# Mutating a minibinder against a DUF7660 domain-containing protein

The target, a DUF7660 domain-containing protein or one domain of it: MSNDALDPFKEVMTRESLAAMIHGLCDDFHRRGEEWENRTVEDYLGALAAWITDSPGSYRYLGEEMPPDGDWTFFARALSAAVVYE

The starting design, a 94-residue minibinder: SEEVVNELDEIIKIMKEVIEEKTKNRKRARIVKVRVKVEEVRDKNGKIVDKYKIKLRLLDEDGNTLIARPAFERGMPSEVVRRKFRKVLKFVIR

Predicted structure:
């Protein structure tokens, strides 16, 4: 399960690297989708929204600044978290 | 039931152990309180499933709060609970 697609430390700095990261999630779901906590579109989107909503507390605790605008790394983290978050 | 209460107690104990493990060597504030809320889980047909959906509220020594939302199936072995929670916590306390 642990691979680049599920690494919350990985920075995703470009549109192209975000697309590559998402393709990695697709590949992971194809190979090991039964291990995903959220296996339907509805469950995955719910988890994505939940993690995004909860994330300010995590950023404050870690001493990280929440991005003021759209951020590739933040979105990549949310997409990865939605695999395991409820 | 008594079995569900005992199982939840063990899950909560494991989660607190993992939180302590994750934070004991960090340069950040320690977690000093863990509030646990267990939510009833229903499928798309409204049927209750054998799953614990848990919302954790973690309070650090500086007064900040974090939220984690793990879930565990009924009867899940303790080792699996621990491994699963580590994955969730990785995205909350990097």

The site combines acidic and nonpolar surfaces. The target's Glu37, Asp54 and Glu86 form salt bridges with a basic group of binder residues, Lys51, Arg69 and Lys84. The binder's second helix sets Phe91 against target Leu6, Pro8, Ser80, Ala81 and Val84, while binder Ile31, Leu66 and Ile93 gather around target Tyr61.

All structures here are computed rather than measured, as is every verdict on whether binding rises, falls or holds. Each candidate is made from the best design so far, called the reference, and compared with it.

## 1. K87R

If K87R is made, the binder is predicted to bind the target far worse. Lys87, in the second helix, only grazes target Met1 and Val84, and the arginine variant cannot be placed reliably on the target. Charge is preserved, and such light contacts do not explain the drop. The starting design remains the reference.

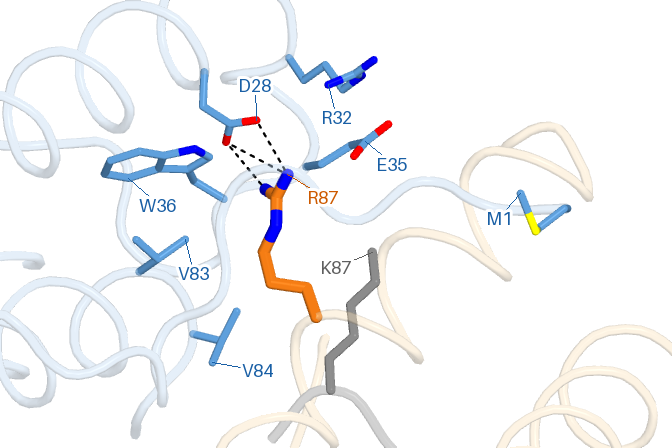
K87R, with the old side chain in gray, the new one in orange and target residues, including Met1, Glu35 and Val84, in blue. These views use one predicted model apiece and draw its polar contacts as dashes; only those that persist from model to model count as bonds in the text.

## 2. D43N

D43N versus the reference: much weaker predicted binding. The mutation removes a negative charge from the binder's first strand while keeping the side chain's shape. Neither residue makes lasting contact with the target, so the interface offers no explanation. Asp43 stays.

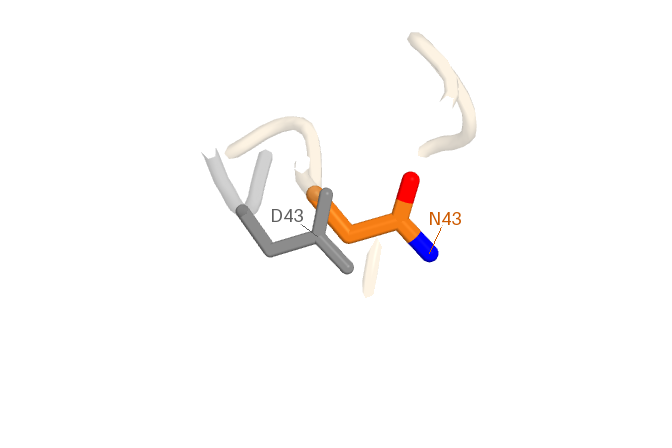
D43N, with no target residue near enough to draw.

## 3. K51R+L66S+I67L+R69H

Consider K51R+L66S+I67L+R69H, which is expected to worsen binding sharply. In the reference, Lys51 pairs with target Glu37 and Glu86, Leu66 leans on target Tyr61, and Ile67 and Arg69 both engage target Asp54 and Tyr85. The candidate has no dependable binding geometry. Histidine, shorter and mostly neutral, probably cannot replace Arg69's salt bridge to Asp54, but no single mutation can be blamed. None is kept.

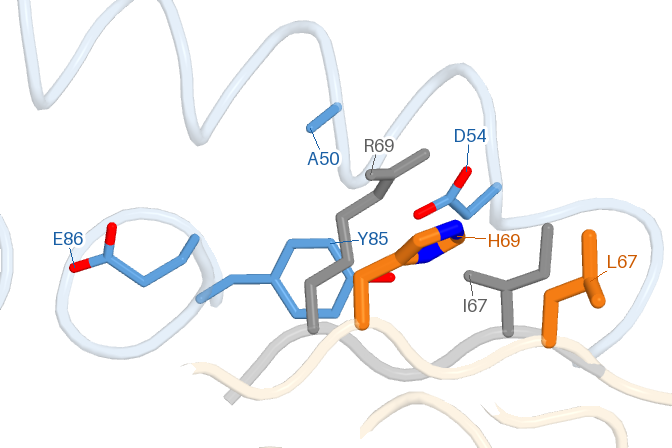
R69H and I67L laid onto the reference pose, beside target Ala50, Asp54, Tyr85 and Glu86.

## 4. A71S

Relative to the reference, A71S makes the design a far poorer binder in the prediction. Ala71, in the fourth strand, rests against target Glu86, and with serine the binder's placement becomes uncertain. One possible reason is that a hydroxyl here must shed water without finding a good hydrogen-bond partner. Alanine is retained.

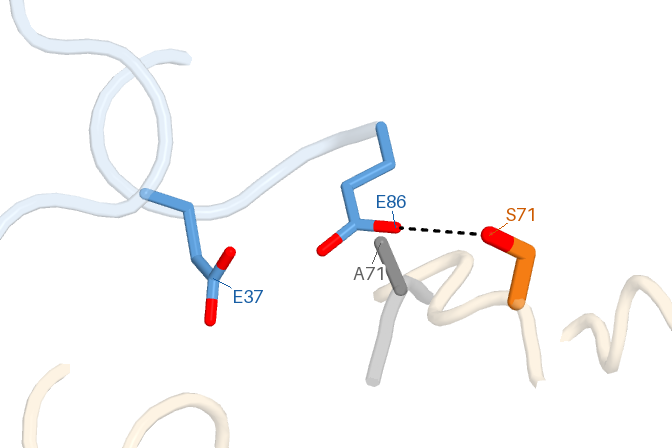
A71S beside target Glu37 and Glu86.

## 5. I67N

With I67N, the binder is expected to bind far worse. Ile67, in the third strand, lies against target Asp54 and makes a backbone hydrogen bond to target Tyr85. Asparagine instead touches and hydrogen-bonds to target Trp51, and the binder shifts. Hydrogen bonds appear to target Ser58, Arg60 and Tyr61, while binder Arg28 and Ala29 lose their hold on Tyr61. New polar contacts apparently do not compensate for the original fit, and Ile67 stays.

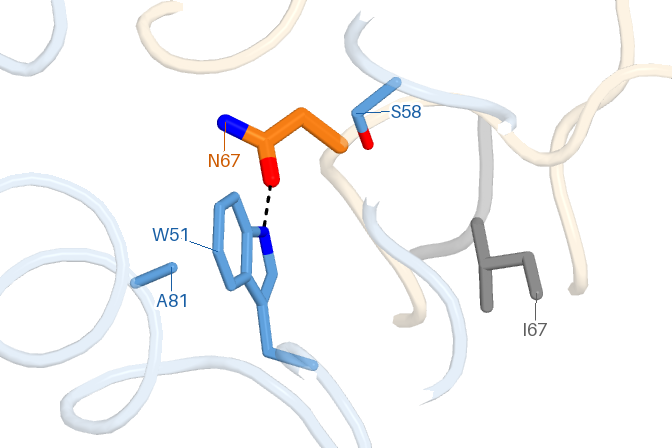
I67N with the old binder laid onto the new pose, near target Trp51, Ser58 and Ala81.

## 6. I31Q

I31Q against the reference: far weaker modelled binding. Ile31 extends from the first strand to target Tyr61, whereas the glutamine variant yields no convincing complex. A flexible, polar amide is plausibly a poorer partner for an aromatic ring than a branched hydrocarbon. The mutation is dropped.

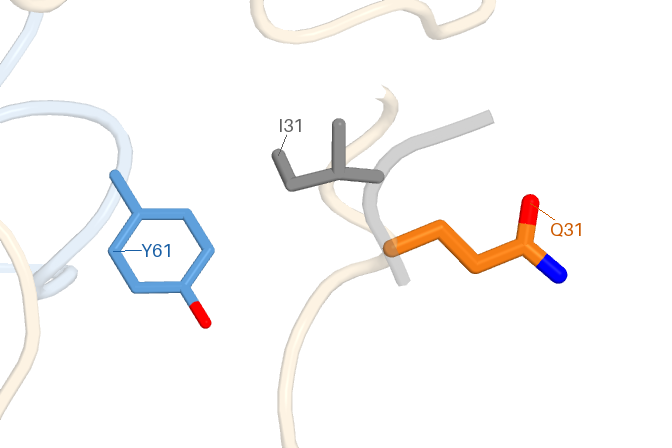
I31Q next to target Tyr61.

## 7. E73L

Consider E73L, which greatly worsens predicted binding. Glu73, in the fourth strand, has no consistent partner on the target, yet leucine leaves the binding mode unresolved. The contacts do not account for this, and the reference is unchanged.

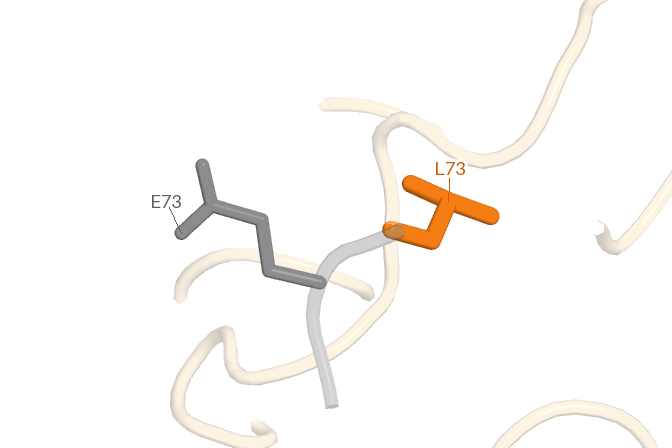
E73L laid onto the reference pose, with no target residue within drawing range.

## 8. L66M+I67M+K84L+R94L

Relative to the reference, L66M+I67M+K84L+R94L gives a much poorer predicted binder. The methionines replace side chains that meet target Tyr61 and Asp54. The leucines cannot form the salt bridges that Lys84 makes to target Glu37 and Arg94 to target Glu64. No trustworthy pose emerges. Lost charge pairing may contribute, though its effect cannot be separated from altered packing. The set is discarded.

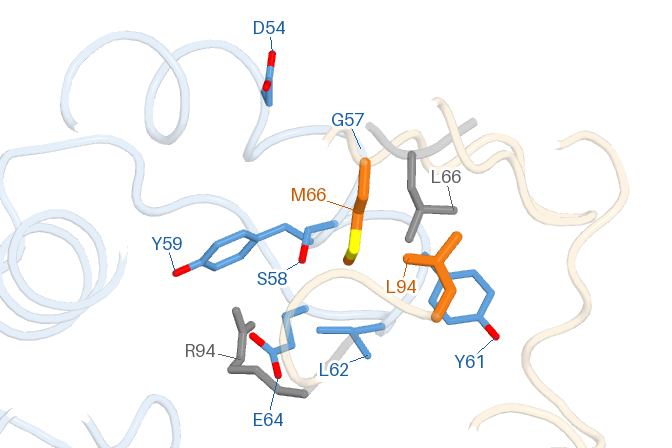
R94L and L66M laid onto the reference pose, with target residues including Tyr61, Leu62 and Glu64.

## 9. L66I

If L66I is made, the binder is predicted to bind about equally well. Leu66, in the third strand, contacts target Tyr61, and isoleucine keeps that contact while also reaching target Gly57. Matching size and nonpolar character seem to preserve the fit. With no clear gain, the reference keeps leucine.

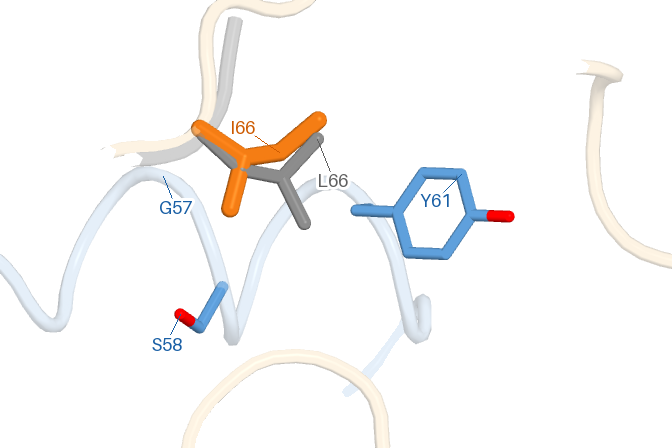
L66I beside target Gly57, Ser58 and Tyr61.

## 10. F91I

F91I versus the reference: much weaker computed binding. Phe91 nestles among target Leu6, Pro8, Ser80, Ala81 and Val84, and its backbone hydrogen-bonds to target Trp51. With isoleucine, the binder has no well-defined position. The smaller, branched side chain probably cannot span the surface covered by the flat ring. Phe91 stays.

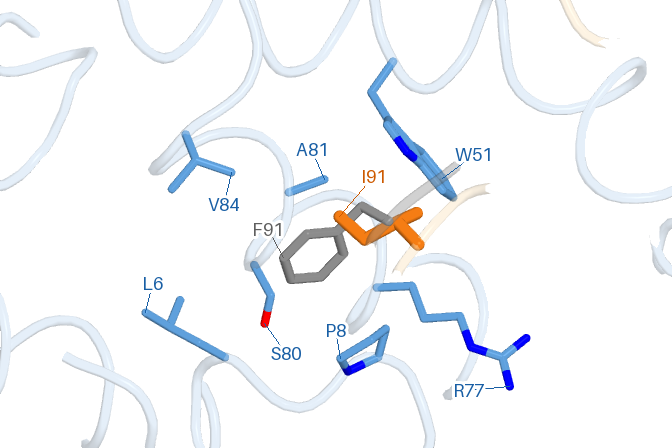
F91I laid onto the reference pose, among target Leu6, Pro8, Trp51, Ala81 and Val84.

## 11. A68Y

Consider A68Y, which is predicted to weaken binding severely. Ala68, in the third strand, just brushes target Tyr85, and the tyrosine variant cannot be positioned with confidence. Light contact need not mean spare room, and a large ring may crowd this spot. Alanine remains.

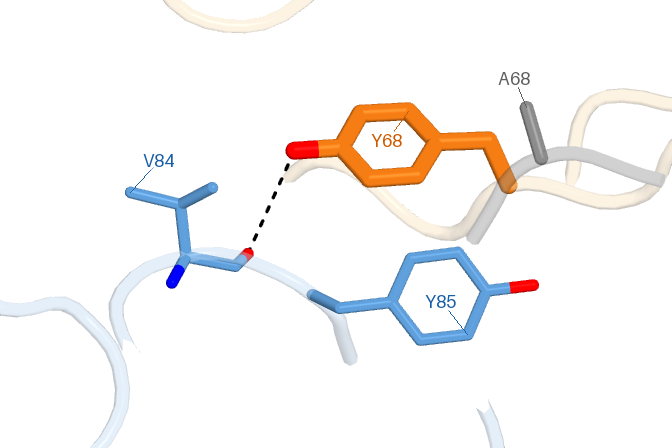
A68Y near target Val84 and Tyr85.

## 12. L66Y

Compared with the reference, L66Y is expected to make a far poorer binder. Leucine's contact with target Tyr61 gives way to an uncertain complex. Since isoleucine is tolerated here, tyrosine's greater bulk or its hydroxyl may be the difficulty. The candidate is set aside.

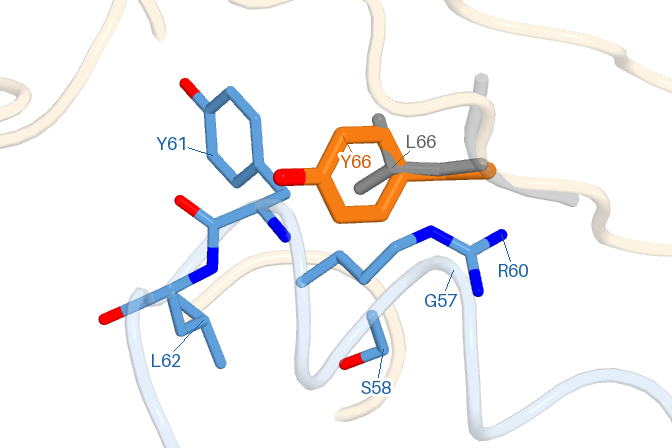
L66Y laid onto the reference pose, near target Gly57, Arg60 and Tyr61.

## 13. E40K

If E40K is made, the binder is predicted to bind better. Neither glutamate nor lysine at this first-strand position holds a contact with the target. Elsewhere, binder Lys27 gains packing and hydrogen bonds with target Tyr61, as binder Arg28 releases target Tyr61 and Leu62 and binder Ala29 loses its hydrogen bond. Added positive charge may suit the acidic target, but the contacts show no direct cause. This candidate becomes the reference.

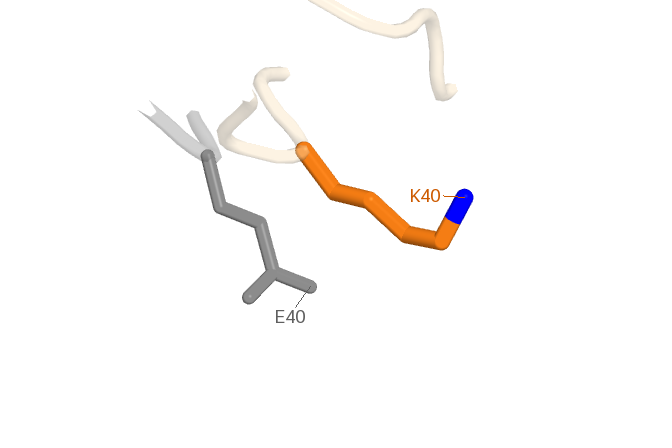
E40K with the old binder laid onto the new pose and no target residue close enough to show.

## 14. K51H+N64Y+A71K+F91R

K51H+N64Y+A71K+F91R versus the new reference: far weaker in the prediction. Beforehand, Lys51 and Ala71 both meet target Glu86, Asn64 skims target Arg60, and Phe91 covers the nonpolar patch. Afterwards there is no credible pose. Putting charged arginine on that patch is likely costly, although the other mutations may matter too. All are dropped.

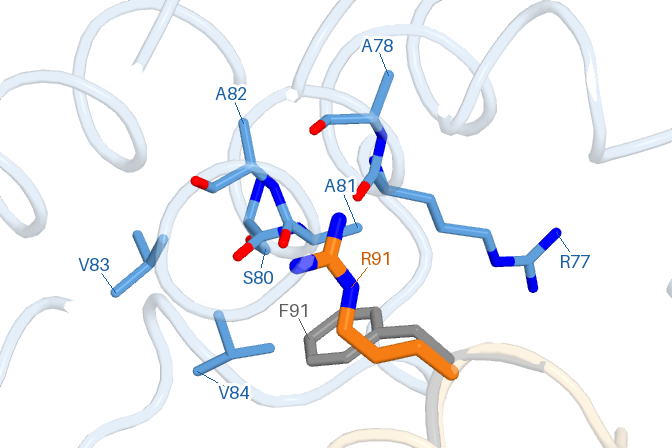
F91R laid onto the reference pose, with target residues including Arg77, Ser80, Ala81 and Val84.

## 15. I67R+K87I+K90V+R94Q

Consider I67R+K87I+K90V+R94Q, which lowers modelled binding steeply. In the reference, Ile67 meets target Asp54, Lys87 grazes target Val84, and Lys90 and Arg94 lie against target Pro8. The candidate's placement is unreliable. Glutamine lacks the charge for Arg94's salt bridge to target Glu64, one possible cause among several. The reference stands.

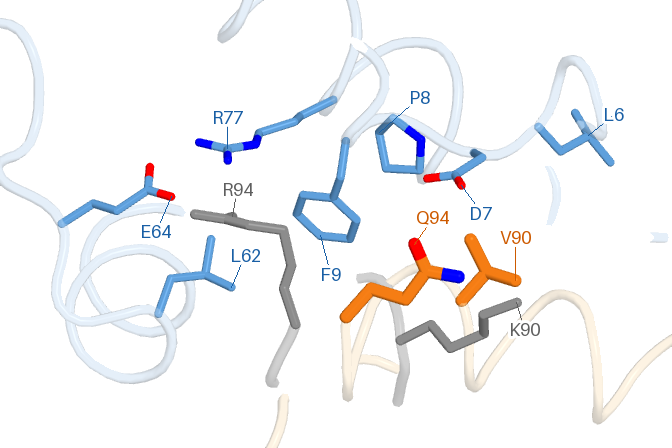
R94Q and K90V near target Pro8, Phe9, Glu64 and Arg77.

## 16. V80E

Relative to the reference, V80E makes a roughly equivalent binder by prediction. Neither side chain at this second-helix position engages the target persistently, which is consistent with the neutral result. Val80 is retained.

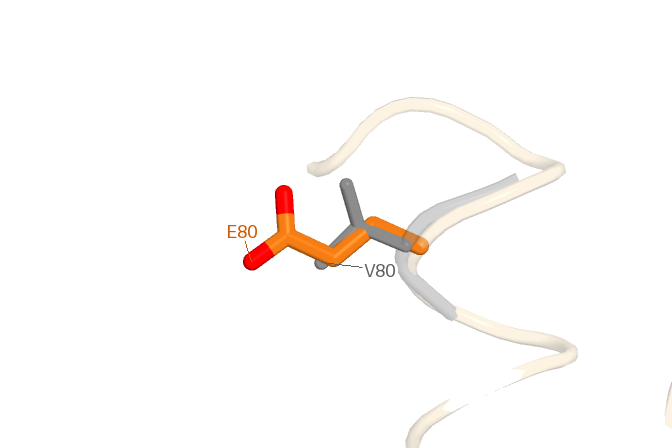
V80E, with no target residue near enough to appear.

## 17. K51L+L66V+A71L+R94E

With K51L+L66V+A71L+R94E, the binder is expected to bind far worse. The set removes the charge that pairs with target Glu37 and Glu86, shortens a side chain on target Gly57 and Tyr61, and adds bulk beside Glu86. It also turns the partner of target Glu64 into another acid. No clear binding mode results. Repulsion and poor fit could both contribute, and nothing is carried forward.

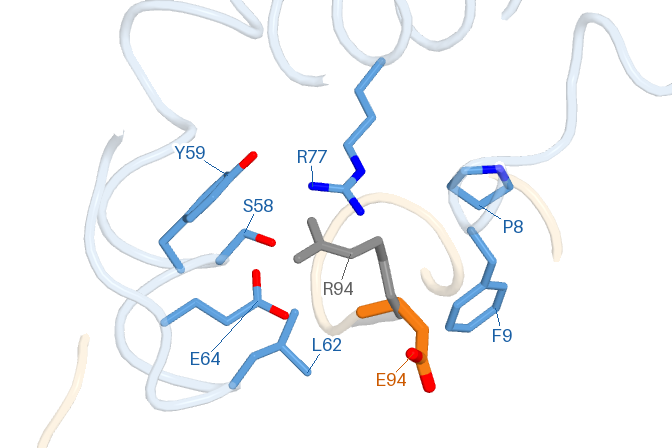
R94E laid onto the reference pose, near target Pro8, Phe9, Leu62, Glu64 and Arg77.

## 18. E2N+K33G+K47E+K87R

E2N+K33G+K47E+K87R versus the reference: stronger predicted binding. Binder positions 2, 33 and 47 have no stable target contacts before or after. Arg87 keeps lysine's faint contact with target Val84 and also brushes target Glu35, which hardly explains the gain. K87R alone fares far worse in candidate 1, so its effect may depend on the surrounding sequence. Credit belongs to the whole set, which enters the reference.

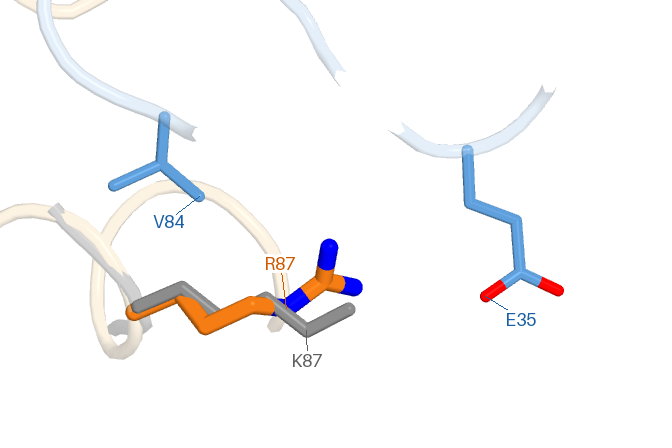
K87R beside target Glu35 and Val84.

## 19. K27Q+K44E+K90D+F91I

Consider K27Q+K44E+K90D+F91I, which is computed to worsen binding greatly. Gln27 still contacts target Tyr61 but loses lysine's hydrogen bond to that residue's backbone. Glu44 gives up a marginal contact with target Glu34, and Asp90 leaves target Pro8. Ile91 retains only Ala81 and Val84 of phenylalanine's target partners. Binder Lys53 and Val88 also part from target Glu86 and Val84, respectively. The reduced coverage at position 91 agrees with candidate 10, though lost positive charge may add to the damage. The set is rejected.

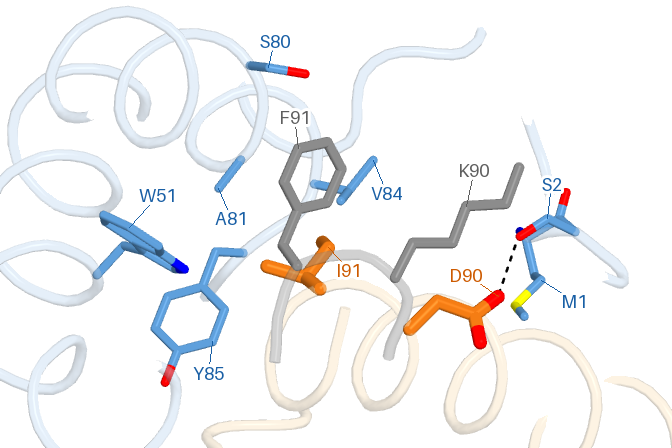
F91I and K90D, with target residues including Trp51, Ser80, Ala81 and Val84.

## The resulting design

Candidate 18 is the best overall. It carries E2N+K33G+E40K+K47E+K87R, has a confidently modelled interface, and is predicted to bind far better than the starting design.

Its sequence: SNEVVNELDEIIKIMKEVIEEKTKNRKRARIVGVRVKVEKVRDKNGEIVDKYKIKLRLLDEDGNTLIARPAFERGMPSEVVRRKFRRVLKFVIR

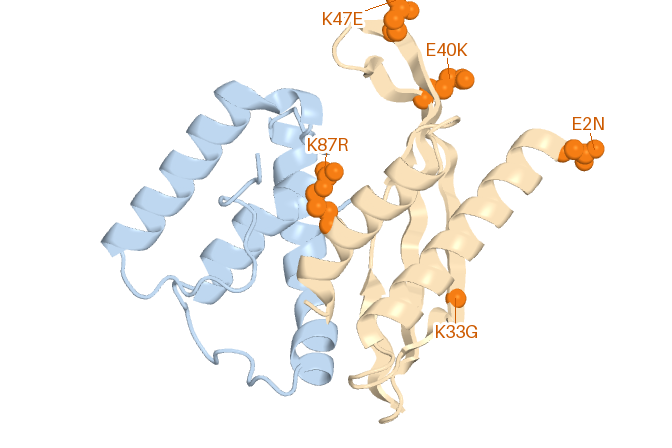
The whole final complex, with the target pale blue, the binder pale orange and side chains that differ from the start as orange spheres.

## What this target wants from a binder

The predictions favor a broad aromatic side chain at binder position 91, covering the target patch from Leu6 and Pro8 to Ala81 and Val84. Around target Tyr61 they favor medium-sized hydrocarbons: Ile31, and leucine or isoleucine at 66. Near target Tyr85 and Glu86, single mutations support keeping binder Ile67 and the small Ala68 and Ala71.

The target's acids are met by basic side chains. In the best design, binder Lys51 and Lys84 pair with target Glu37, Lys53 with Glu86, Arg69 with Asp54, and Arg94 with Glu64. None of these is mutated alone, so their individual importance is an inference.

The predictions disfavor polar replacements at binder positions 31, 67 and 71, tyrosine at 66 or 68, and loss of the ring at 91. Both predicted gains come from mutations outside the main contacts, yet D43N and E73L show that such positions are not automatically safe to change.